Side-chain edits in a minibinder against FabZ

The target was 3-hydroxyacyl-[acyl-carrier-protein] dehydratase FabZ from Gammaproteobacteria.

Target sequence: MDFDKGKFLRAVKNVSFNEPFFQGHFPGKPIFPGVLILEAMAQATGILAFKSLGQLEPGELYYFAAVDNARFKRPVLPGDQLILEVEFIKERRGVARFRGVAKVDGEIACEADMMCARRRES

Starting binder sequence: SFEVVNNLFKAMIKYLGILQQSYGPSEETIRKYAREFKEYVDRQIRKAKEEGDPNAEEIEEIGYEMLRSFARNLKENFGVEIDFFAN

Co-folded model of the target and the binder:
């Protein structure tokens, strides 16, 4: 049953110059680290997953199982506004695939597919 | 209980970020970071088993899936093939 196609979420993250990762990182060129871009995309994906896949049963958690096709296409700098756009693609056997992009001024800075699963915590 | 899984994911995206934002990393550098990630995953699995974590088997399964995801990214982005399970 192909029930939840087209679900989408857009979120905003303002990139601060005072983040601890900028000190000593890329001297003379403070670039927002790719790990933090992917983390922001994952957070947006988690919100969409919660809305798209329904409520968790007691003792269940969503977790990220994989990232595919990750690409960084331009640097993100302090003062940039990062627009996070995530889209549900499909779900099979409890694993959901999402497509995400992070944009600055309409340009893609990062894209990746993220796989999210739910599991019962023992 | 799934804090370890979250830490595995954060480690994976850390190494992907370092490599993918780099300008043309050498195959040696790519394999070095792949080895570091593998060692981190193995260490977390071993720790979970030694501590009797009730989720240790699931942590192991998730860690192996993250190694596969990491390897897919390296092949797609750099043409480097790594078999974490052959060594």
């Amino acid at each position: 049953m192909d029930f939840d196609k087209g679900k989408f979420l857009r979120a905003v993250k303002n990139v601060s110059f005072n983040e601890p990762f900028f000190q000593g990182h890329f001297p003379g060129k403070p670039i927002f680290p790719g790990v933090l871009i992917l983390e922001a995309m994952a957070q947006a994906t988690g919100i969409l997953a919660f809305k798209s896949l329904g409520q968790l049963e007691p003792g269940e958690l969503y977790y990220f199982a994989a990232v595919d096709n990750a690409r960084f296409k331009r640097p993100v700098l302090p003062g940039d506004q990062l627009i996070l756009e995530v889209e549900f693609i499909k779900e099979r056997r409890g694993v959901a695939r999402f497509r995400g992009v992070a944009k600055v001024d309409g340009e893609i800075a990062c894209e990746a597919d993220m796989m999210c699963a739910r599991r019962r915590e023992s | 209980s799934f804090e370890v899984v979250n830490n595995l994911f954060k480690a994976m995206i850390k190494y992907l970020g370092i490599l993918q934002q780099s300008y043309g990393p050498s195959e040696e550098t790519i394999r070095k970071y792949a080895r570091e990630f593998k060692e981190y995953v193995d260490r977390q699995i071993r720790k979970a088993k030694e501590e009797g974590d009730p989720n240790a088997e699931e942590i192991e399964e998730i860690g192996y899936e993250m190694l596969r995801s990491f390897a897919r990214n390296l092949k797609e982005n750099f043409g480097v093939e790594i078999d974490f399970f052959a060594n």

Every structure and every outcome described here was predicted by computation, not measured.

The binder edits p.Leu16Phe/p.Gly17Asn had a strongly negative predicted effect. In the starting design, the initial baseline, both residues lay in helix 1 and grazed target Phe72, with Gly17 also near target Gly34 and Val35. The variant could not be placed reliably on the target. Two larger side chains may have crowded this patch, and the polar asparagine may have suited it poorly.

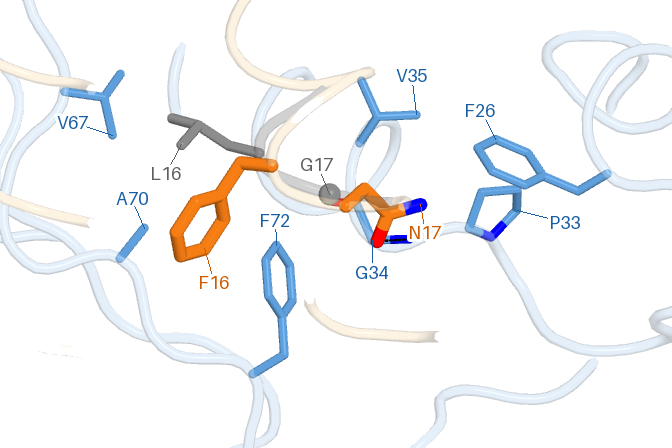
The binder edits p.Leu16Phe/p.Gly17Asn near target Gly34, Val35 and Phe72, with old side chains gray, new ones orange and target residues blue. These views use one predicted model apiece and draw its polar contacts as dashes; the discussion ignores those that don't recur across predictions.

With p.Ser1Asp/p.Phe9Leu/p.Glu76Asn, the modelled interface deteriorated sharply. Binder Ser1 had touched target Glu121, Phe9 had rested against target Ala42, Phe64 and Val67, and Glu76 had skimmed target Asn69 and Arg71. No dependable binding mode emerged. Leucine may have underfilled the space of the aromatic ring, or Asp1 may have repelled the target glutamate.

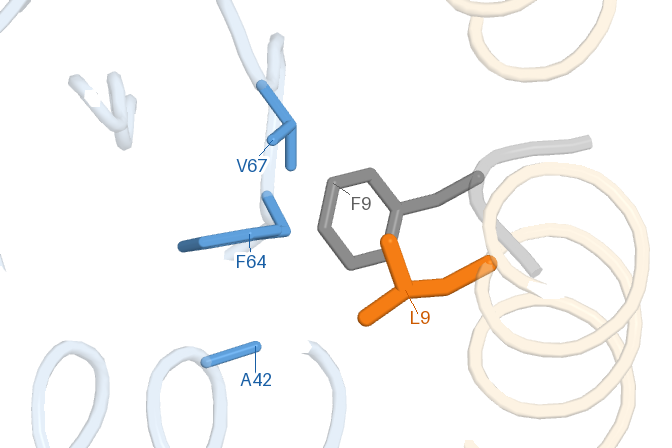
The binder edit p.Phe9Leu beside target Ala42, Phe64 and Val67.

The variant p.Ser1Gly/p.Val5Lys/p.Arg72Lys was predicted to diminish binding, and its position on the target was uncertain. It removed the serine side chain next to target Glu121 and put a charge where binder Val5 had met target Tyr63. It also replaced the helix 3 arginine paired with target Asp68. Lysine keeps that charge but offers fewer hydrogen-bonding geometries, so any of the three edits could have contributed.

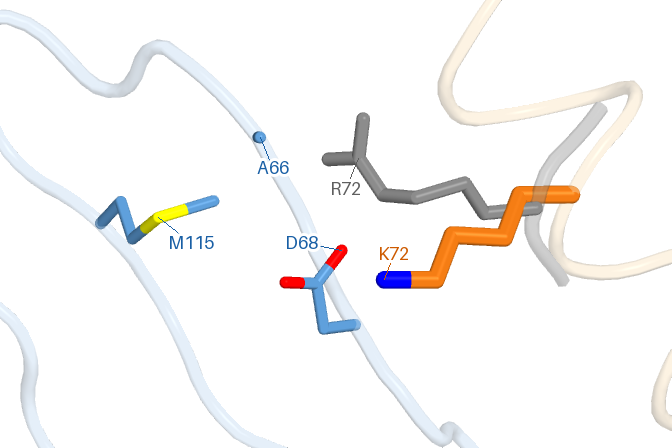
The binder edit p.Arg72Lys with target Ala66, Asp68 and Met115.

The pair p.Phe9Tyr/p.Met12Glu was computed to be highly unfavorable. Binder Phe9 and Met12 had both covered target Val67, with the methionine also reaching target Ala66. No trustworthy complex was obtained, plausibly because a hydroxyl and a carboxylate are costly to strip of water against a nonpolar surface.

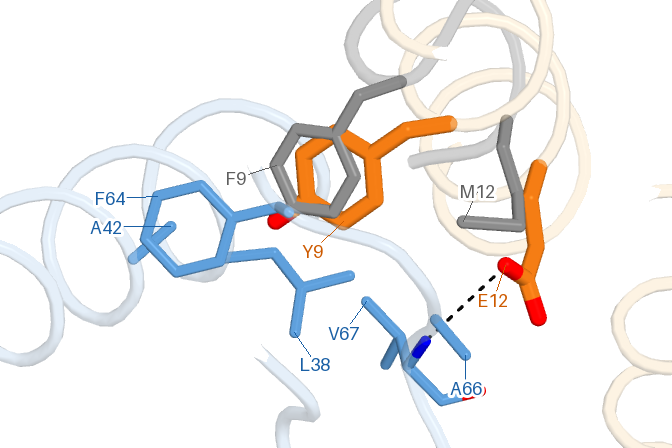
The binder edits p.Phe9Tyr/p.Met12Glu near target Phe64, Ala66 and Val67.

For p.Met12Leu/p.Ile13Leu/p.Gly17Ala, the modelled interface improved greatly, and this variant became the baseline. Binder Ala17 sat against target Gly34, Val35 and Phe72, which glycine had only brushed. Leu12 kept target Val67 but lost Ala66, and Leu13 kept target Leu38 and Glu39 but lost Val35. Binder Gln20 gained packing against target Ala70, while Lys10 lost its salt bridge to target Glu39. The alanine methyl probably filled a small gap and steadied the helix, although its share of the gain was not isolated.

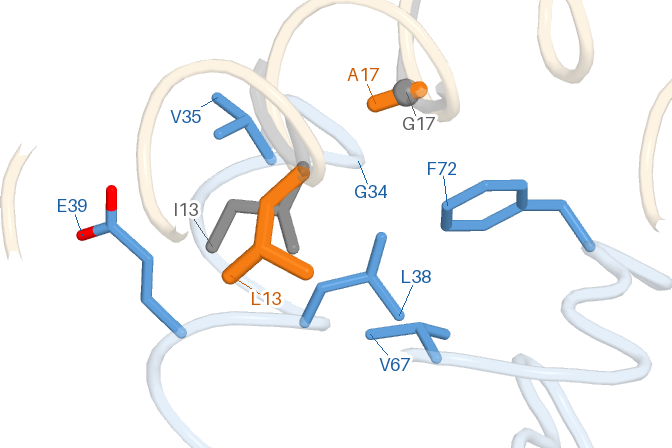
The binder edits p.Ile13Leu/p.Gly17Ala with target Gly34, Val35, Leu38, Glu39 and Phe72.

The edits p.Leu12Glu/p.Lys14His/p.Glu76Asp were predicted to diminish binding severely, leaving no well-defined arrangement of the two proteins. In the baseline, binder Leu12 lay on target Val67, Lys14 grazed target Val35, and Glu76 formed a salt bridge with target Arg71. Aspartate may have been too short for that bridge, but the repeated setback with Glu12 suggested a charge misplaced on a hydrophobic patch.

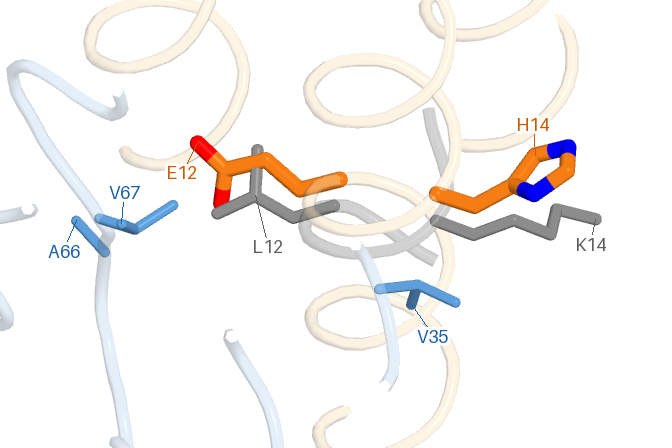
The binder edits p.Leu12Glu/p.Lys14His near target Val35, Ala66 and Val67.

The predicted effect of p.Leu16Met/p.Glu76Trp was strongly negative. Binder Met16 contacted target Val67 as leucine had, and Leu13 now reached it too. Trp76 lay against target Arg71 but could not form the salt bridge. That loss alone need not explain so large a decline, since the bulky indole or the more flexible methionine may also have carried a cost.

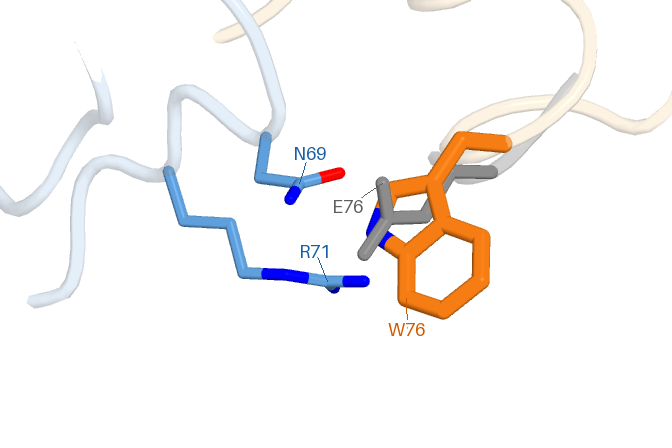
The binder edit p.Glu76Trp beside target Asn69 and Arg71.

Under p.Lys14Leu/p.Ser69Phe, the modelled interface deteriorated greatly, and the binder had no reliable placement. Binder Lys14 had been marginal to target Val35, whereas Ser69, in helix 3, had nestled against target Ala66 and hydrogen-bonded to the backbone of target Val67. Phenylalanine lacks the hydroxyl for that bond and probably needed more room than the strand allowed.

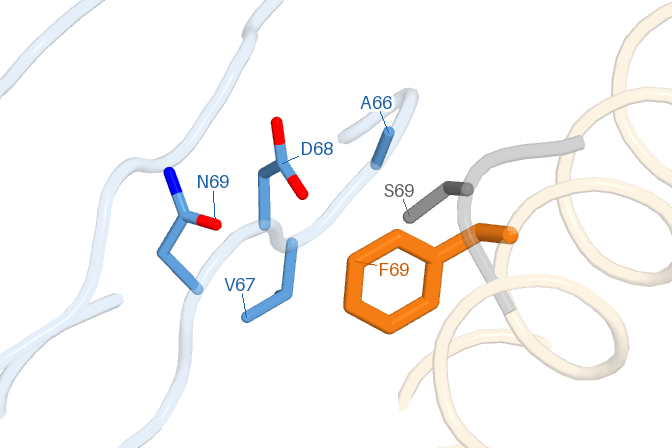
The binder edit p.Ser69Phe alongside target Ala66, Val67 and Asp68.

The combination p.Ile62Phe/p.Glu65Gln was computed to be very unfavorable. Binder Phe62 kept the isoleucine's contact with target Tyr63 and added Phe64. Gln65, like the glutamate, only skimmed target Ala65, and it also came close to target Arg119. These contacts did not explain the decline, though a strained fit of the ring or the loss of negative charge near an arginine was possible.

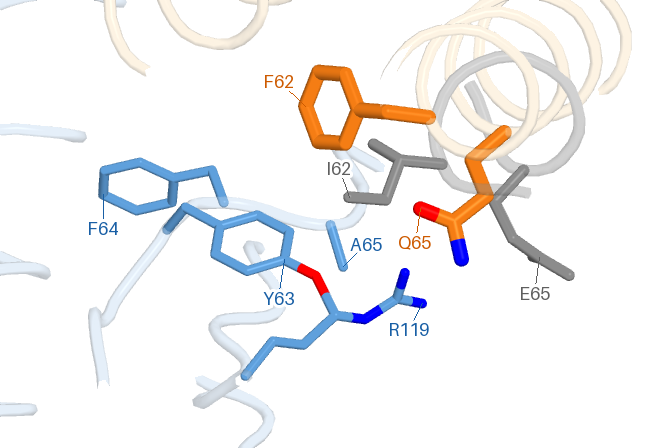
The binder edits p.Ile62Phe/p.Glu65Gln with target Tyr63, Phe64, Ala65 and Arg119.

The edits p.Glu58Asp/p.Ile62Leu were predicted to boost binding and were carried into the baseline. Binder Glu58 had by then been touching target Arg119 without a salt bridge, and the shorter Asp58 formed one. Position 62 switched its contact from target Tyr63 to Arg119. Binder Pro54 gained target Ser122, while Leu12 lost its packing with target Val67. An acid for the arginine's charged tip and a leucine for its aliphatic stem seemed to make a complementary pair.

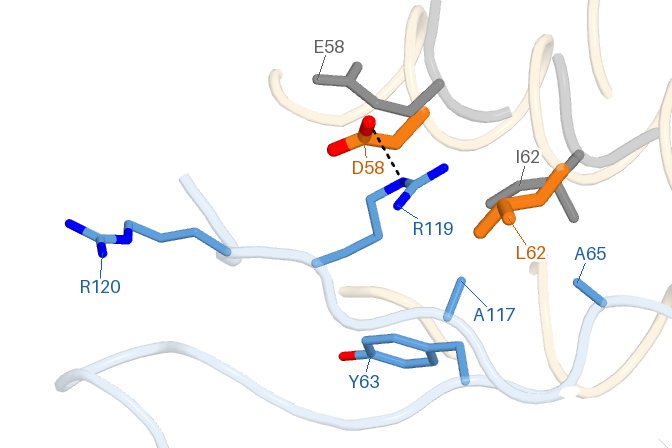
The binder edits p.Glu58Asp/p.Ile62Leu near target Tyr63 and Arg119.

For p.Leu12Phe/p.Gln20Glu, the predicted effect was negative. Binder Phe12 reached target Val67 as well as Ala66, and Ser69 gained a hydrogen bond to target Asp68. Glu20 lay against target Ala70 and Phe72 but lost the glutamine's hydrogen bond to the Ala70 backbone. A partly buried carboxylate may have outweighed the new contacts, or the ring at position 12 may have fitted poorly.

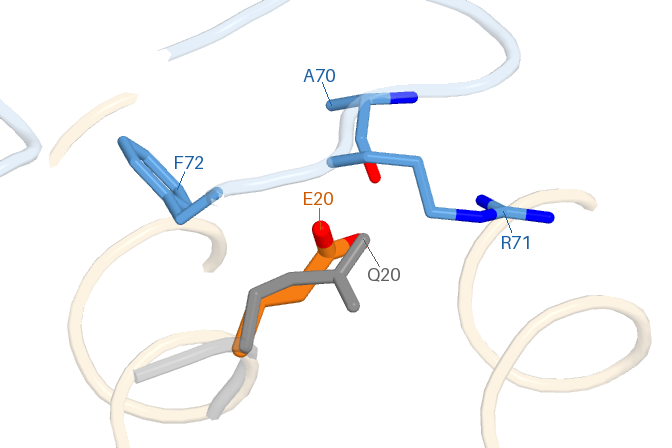
The binder edit p.Gln20Glu with target Ala70, Arg71 and Phe72.

With p.Phe2Leu/p.Gln20Leu, the modelled interface improved, and both edits joined the baseline. Binder Leu2 kept target Tyr63 and Glu121, gave up Arg119, and made a backbone hydrogen bond to target Glu121. Leu20 also sacrificed the bond to target Ala70, but it set an uncharged hydrocarbon against that residue and target Phe72. Nonpolar packing there apparently could make up for the hydrogen bond.

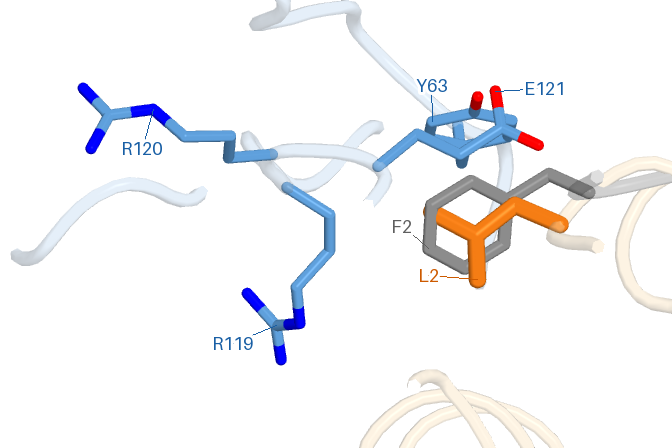
The binder edit p.Phe2Leu beside target Tyr63, Arg119 and Glu121.

The variant p.Glu39Ala/p.Glu76Gly was computed to be neutral and was not adopted. Binder position 39, in helix 2, made no persistent target contact with either side chain. Gly76 lost the salt bridge to target Arg71, while binder Asn73 and Asn77 gained hydrogen bonds to the backbone of target Asn69 and Ala70, respectively. The bridge thus seemed dispensable here, perhaps because those bonds compensated.

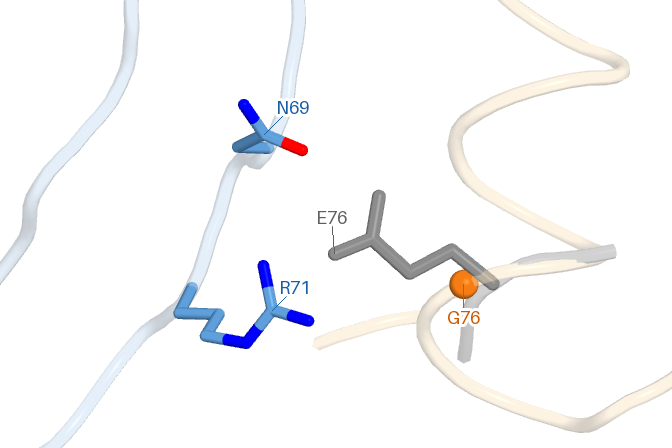
The binder edit p.Glu76Gly near target Asn69 and Arg71.

Predicted binding was essentially unchanged by p.Glu3Ala/p.Leu16Ile/p.Met66Ser, so the baseline stood. Binder Ala3 made only faint new contacts, and Ile16 loosened the leucine's hold on target Val67. Ser66 kept the backbone-to-backbone hydrogen bond with target Ala65 and traded the methionine's packing for a second bond to that backbone. Binder Ser1 and Leu2 gained contacts with target Glu121 and Arg119, respectively, and Phe9 exchanged target Val67 for Ala42. Gains and losses appeared to cancel.

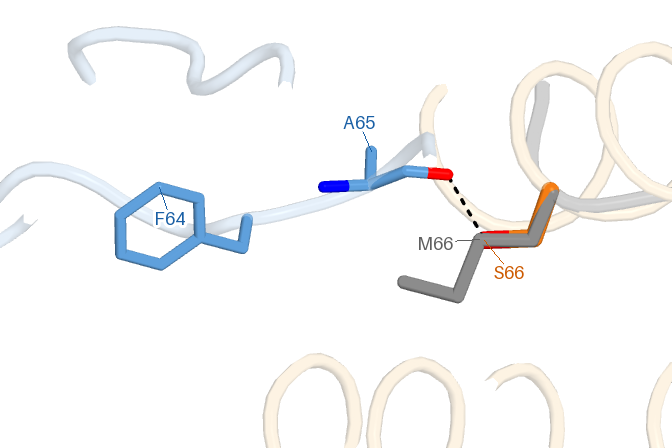
The binder edit p.Met66Ser with target Phe64 and Ala65.

The edits p.Leu12Phe/p.Leu62Ile were computed to be unfavorable. Binder Phe12 pressed against target Ala66 and Val67, which leucine now only grazed, and Ile62 returned from target Arg119 to Tyr63. Binder Leu2 lost its packing with target Tyr63 and Glu121, and Pro54 lost target Ser122. This loosening supported a role for Leu62, although Phe12, present in both this setback and an earlier one, could equally have been responsible.

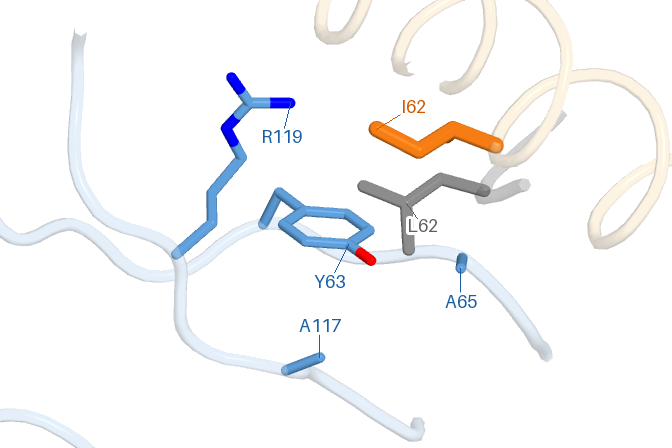
The binder edit p.Leu62Ile near target Tyr63 and Arg119.

The pair p.Leu2Phe/p.Leu8Ile left the modelled interface about as good as the baseline and was not kept. Binder Phe2 regained target Arg119 but lost the backbone bond to target Glu121, and position 8 had no lasting target contact before or after. Binder Phe9 picked up target Ala42, and Leu12 picked up target Val67. This near reversal of a single edit suggested that the earlier gain owed more to Leu20 than to Leu2.

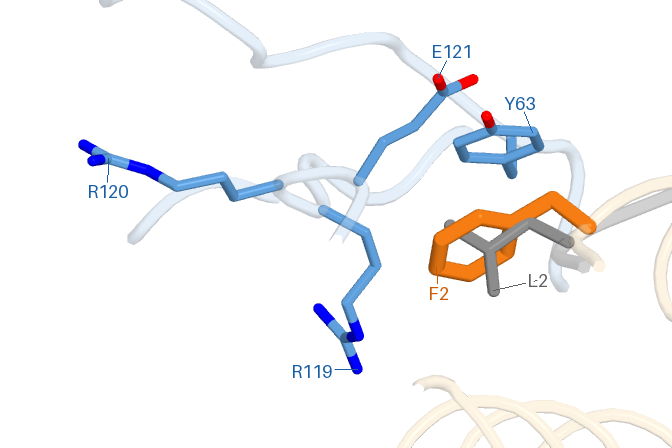
The binder edit p.Leu2Phe with target Tyr63, Arg119 and Glu121.

The combination p.Leu2Phe/p.Met66Ser/p.Glu76Gly was predicted to diminish binding, although each edit had appeared in a neutral variant. Binder Phe2 lost the backbone bond to target Glu121, Ser66 kept only a slight contact with target Ala65, and Gly76 lost the bridge to target Arg71. Binder Phe9 and Asn73 gained contacts, but Asp58 and Leu62 no longer packed against target Arg119, nor Pro54 against target Ser122. Losses tolerated separately may together have unseated helix 3.

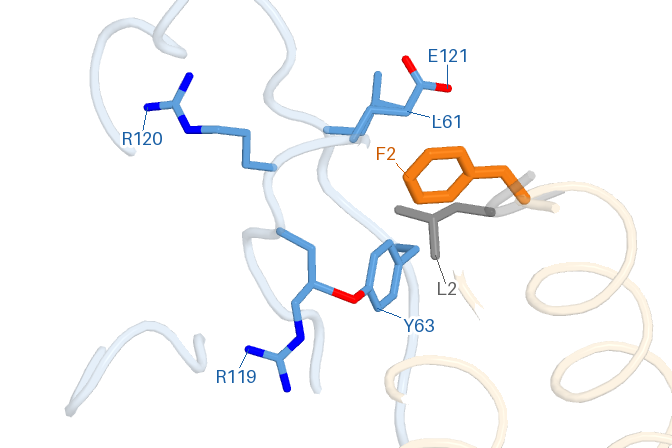
The binder edit p.Leu2Phe amid target Leu61, Tyr63, Arg119 and Glu121.

The best design overall carried p.Phe2Leu/p.Met12Leu/p.Ile13Leu/p.Gly17Ala/p.Gln20Leu/p.Glu58Asp/p.Ile62Leu. It was predicted to bind far better than the starting design, and its interface was modelled with confidence.

Final binder sequence: SLEVVNNLFKALLKYLAILLQSYGPSEETIRKYAREFKEYVDRQIRKAKEEGDPNAEDIEELGYEMLRSFARNLKENFGVEIDFFAN

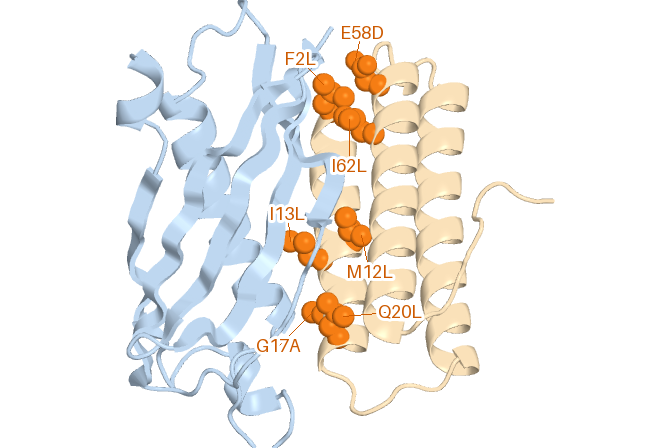
The whole final complex, with the target pale blue, the binder pale orange and side chains that differ from the start as orange spheres.

Against FabZ, the predictions favored a largely nonpolar face on binder helix 1. This meant leucine or phenylalanine at position 2 and Val5 beside target Tyr63, Phe9 on target Phe64 and Val67, Leu13 on target Leu38 and Glu39, and leucine or isoleucine at position 16. Around target Phe72 they favored a small Ala17 and a hydrophobic Leu20, with Gln21 bonded to the backbone of target Gly34.

On binder helix 3 the favored chemistry was more polar. Asp58, Glu61 and Leu62 surrounded target Arg119, while Met66, Ser69 and Asn73 hydrogen-bonded to the target backbone at Ala65, Val67 and Ala70. Binder Arg72 paired with target Asp68 and, less essentially, Glu76 with target Arg71.

Because edits always came in groups, the warnings for single positions are inferences. The predictions argued against added charge at binder positions 5, 12 and 20, replacement of Phe9, aromatic bulk at 12, 16, 62, 69 and 76, and giving up several modest contacts at once.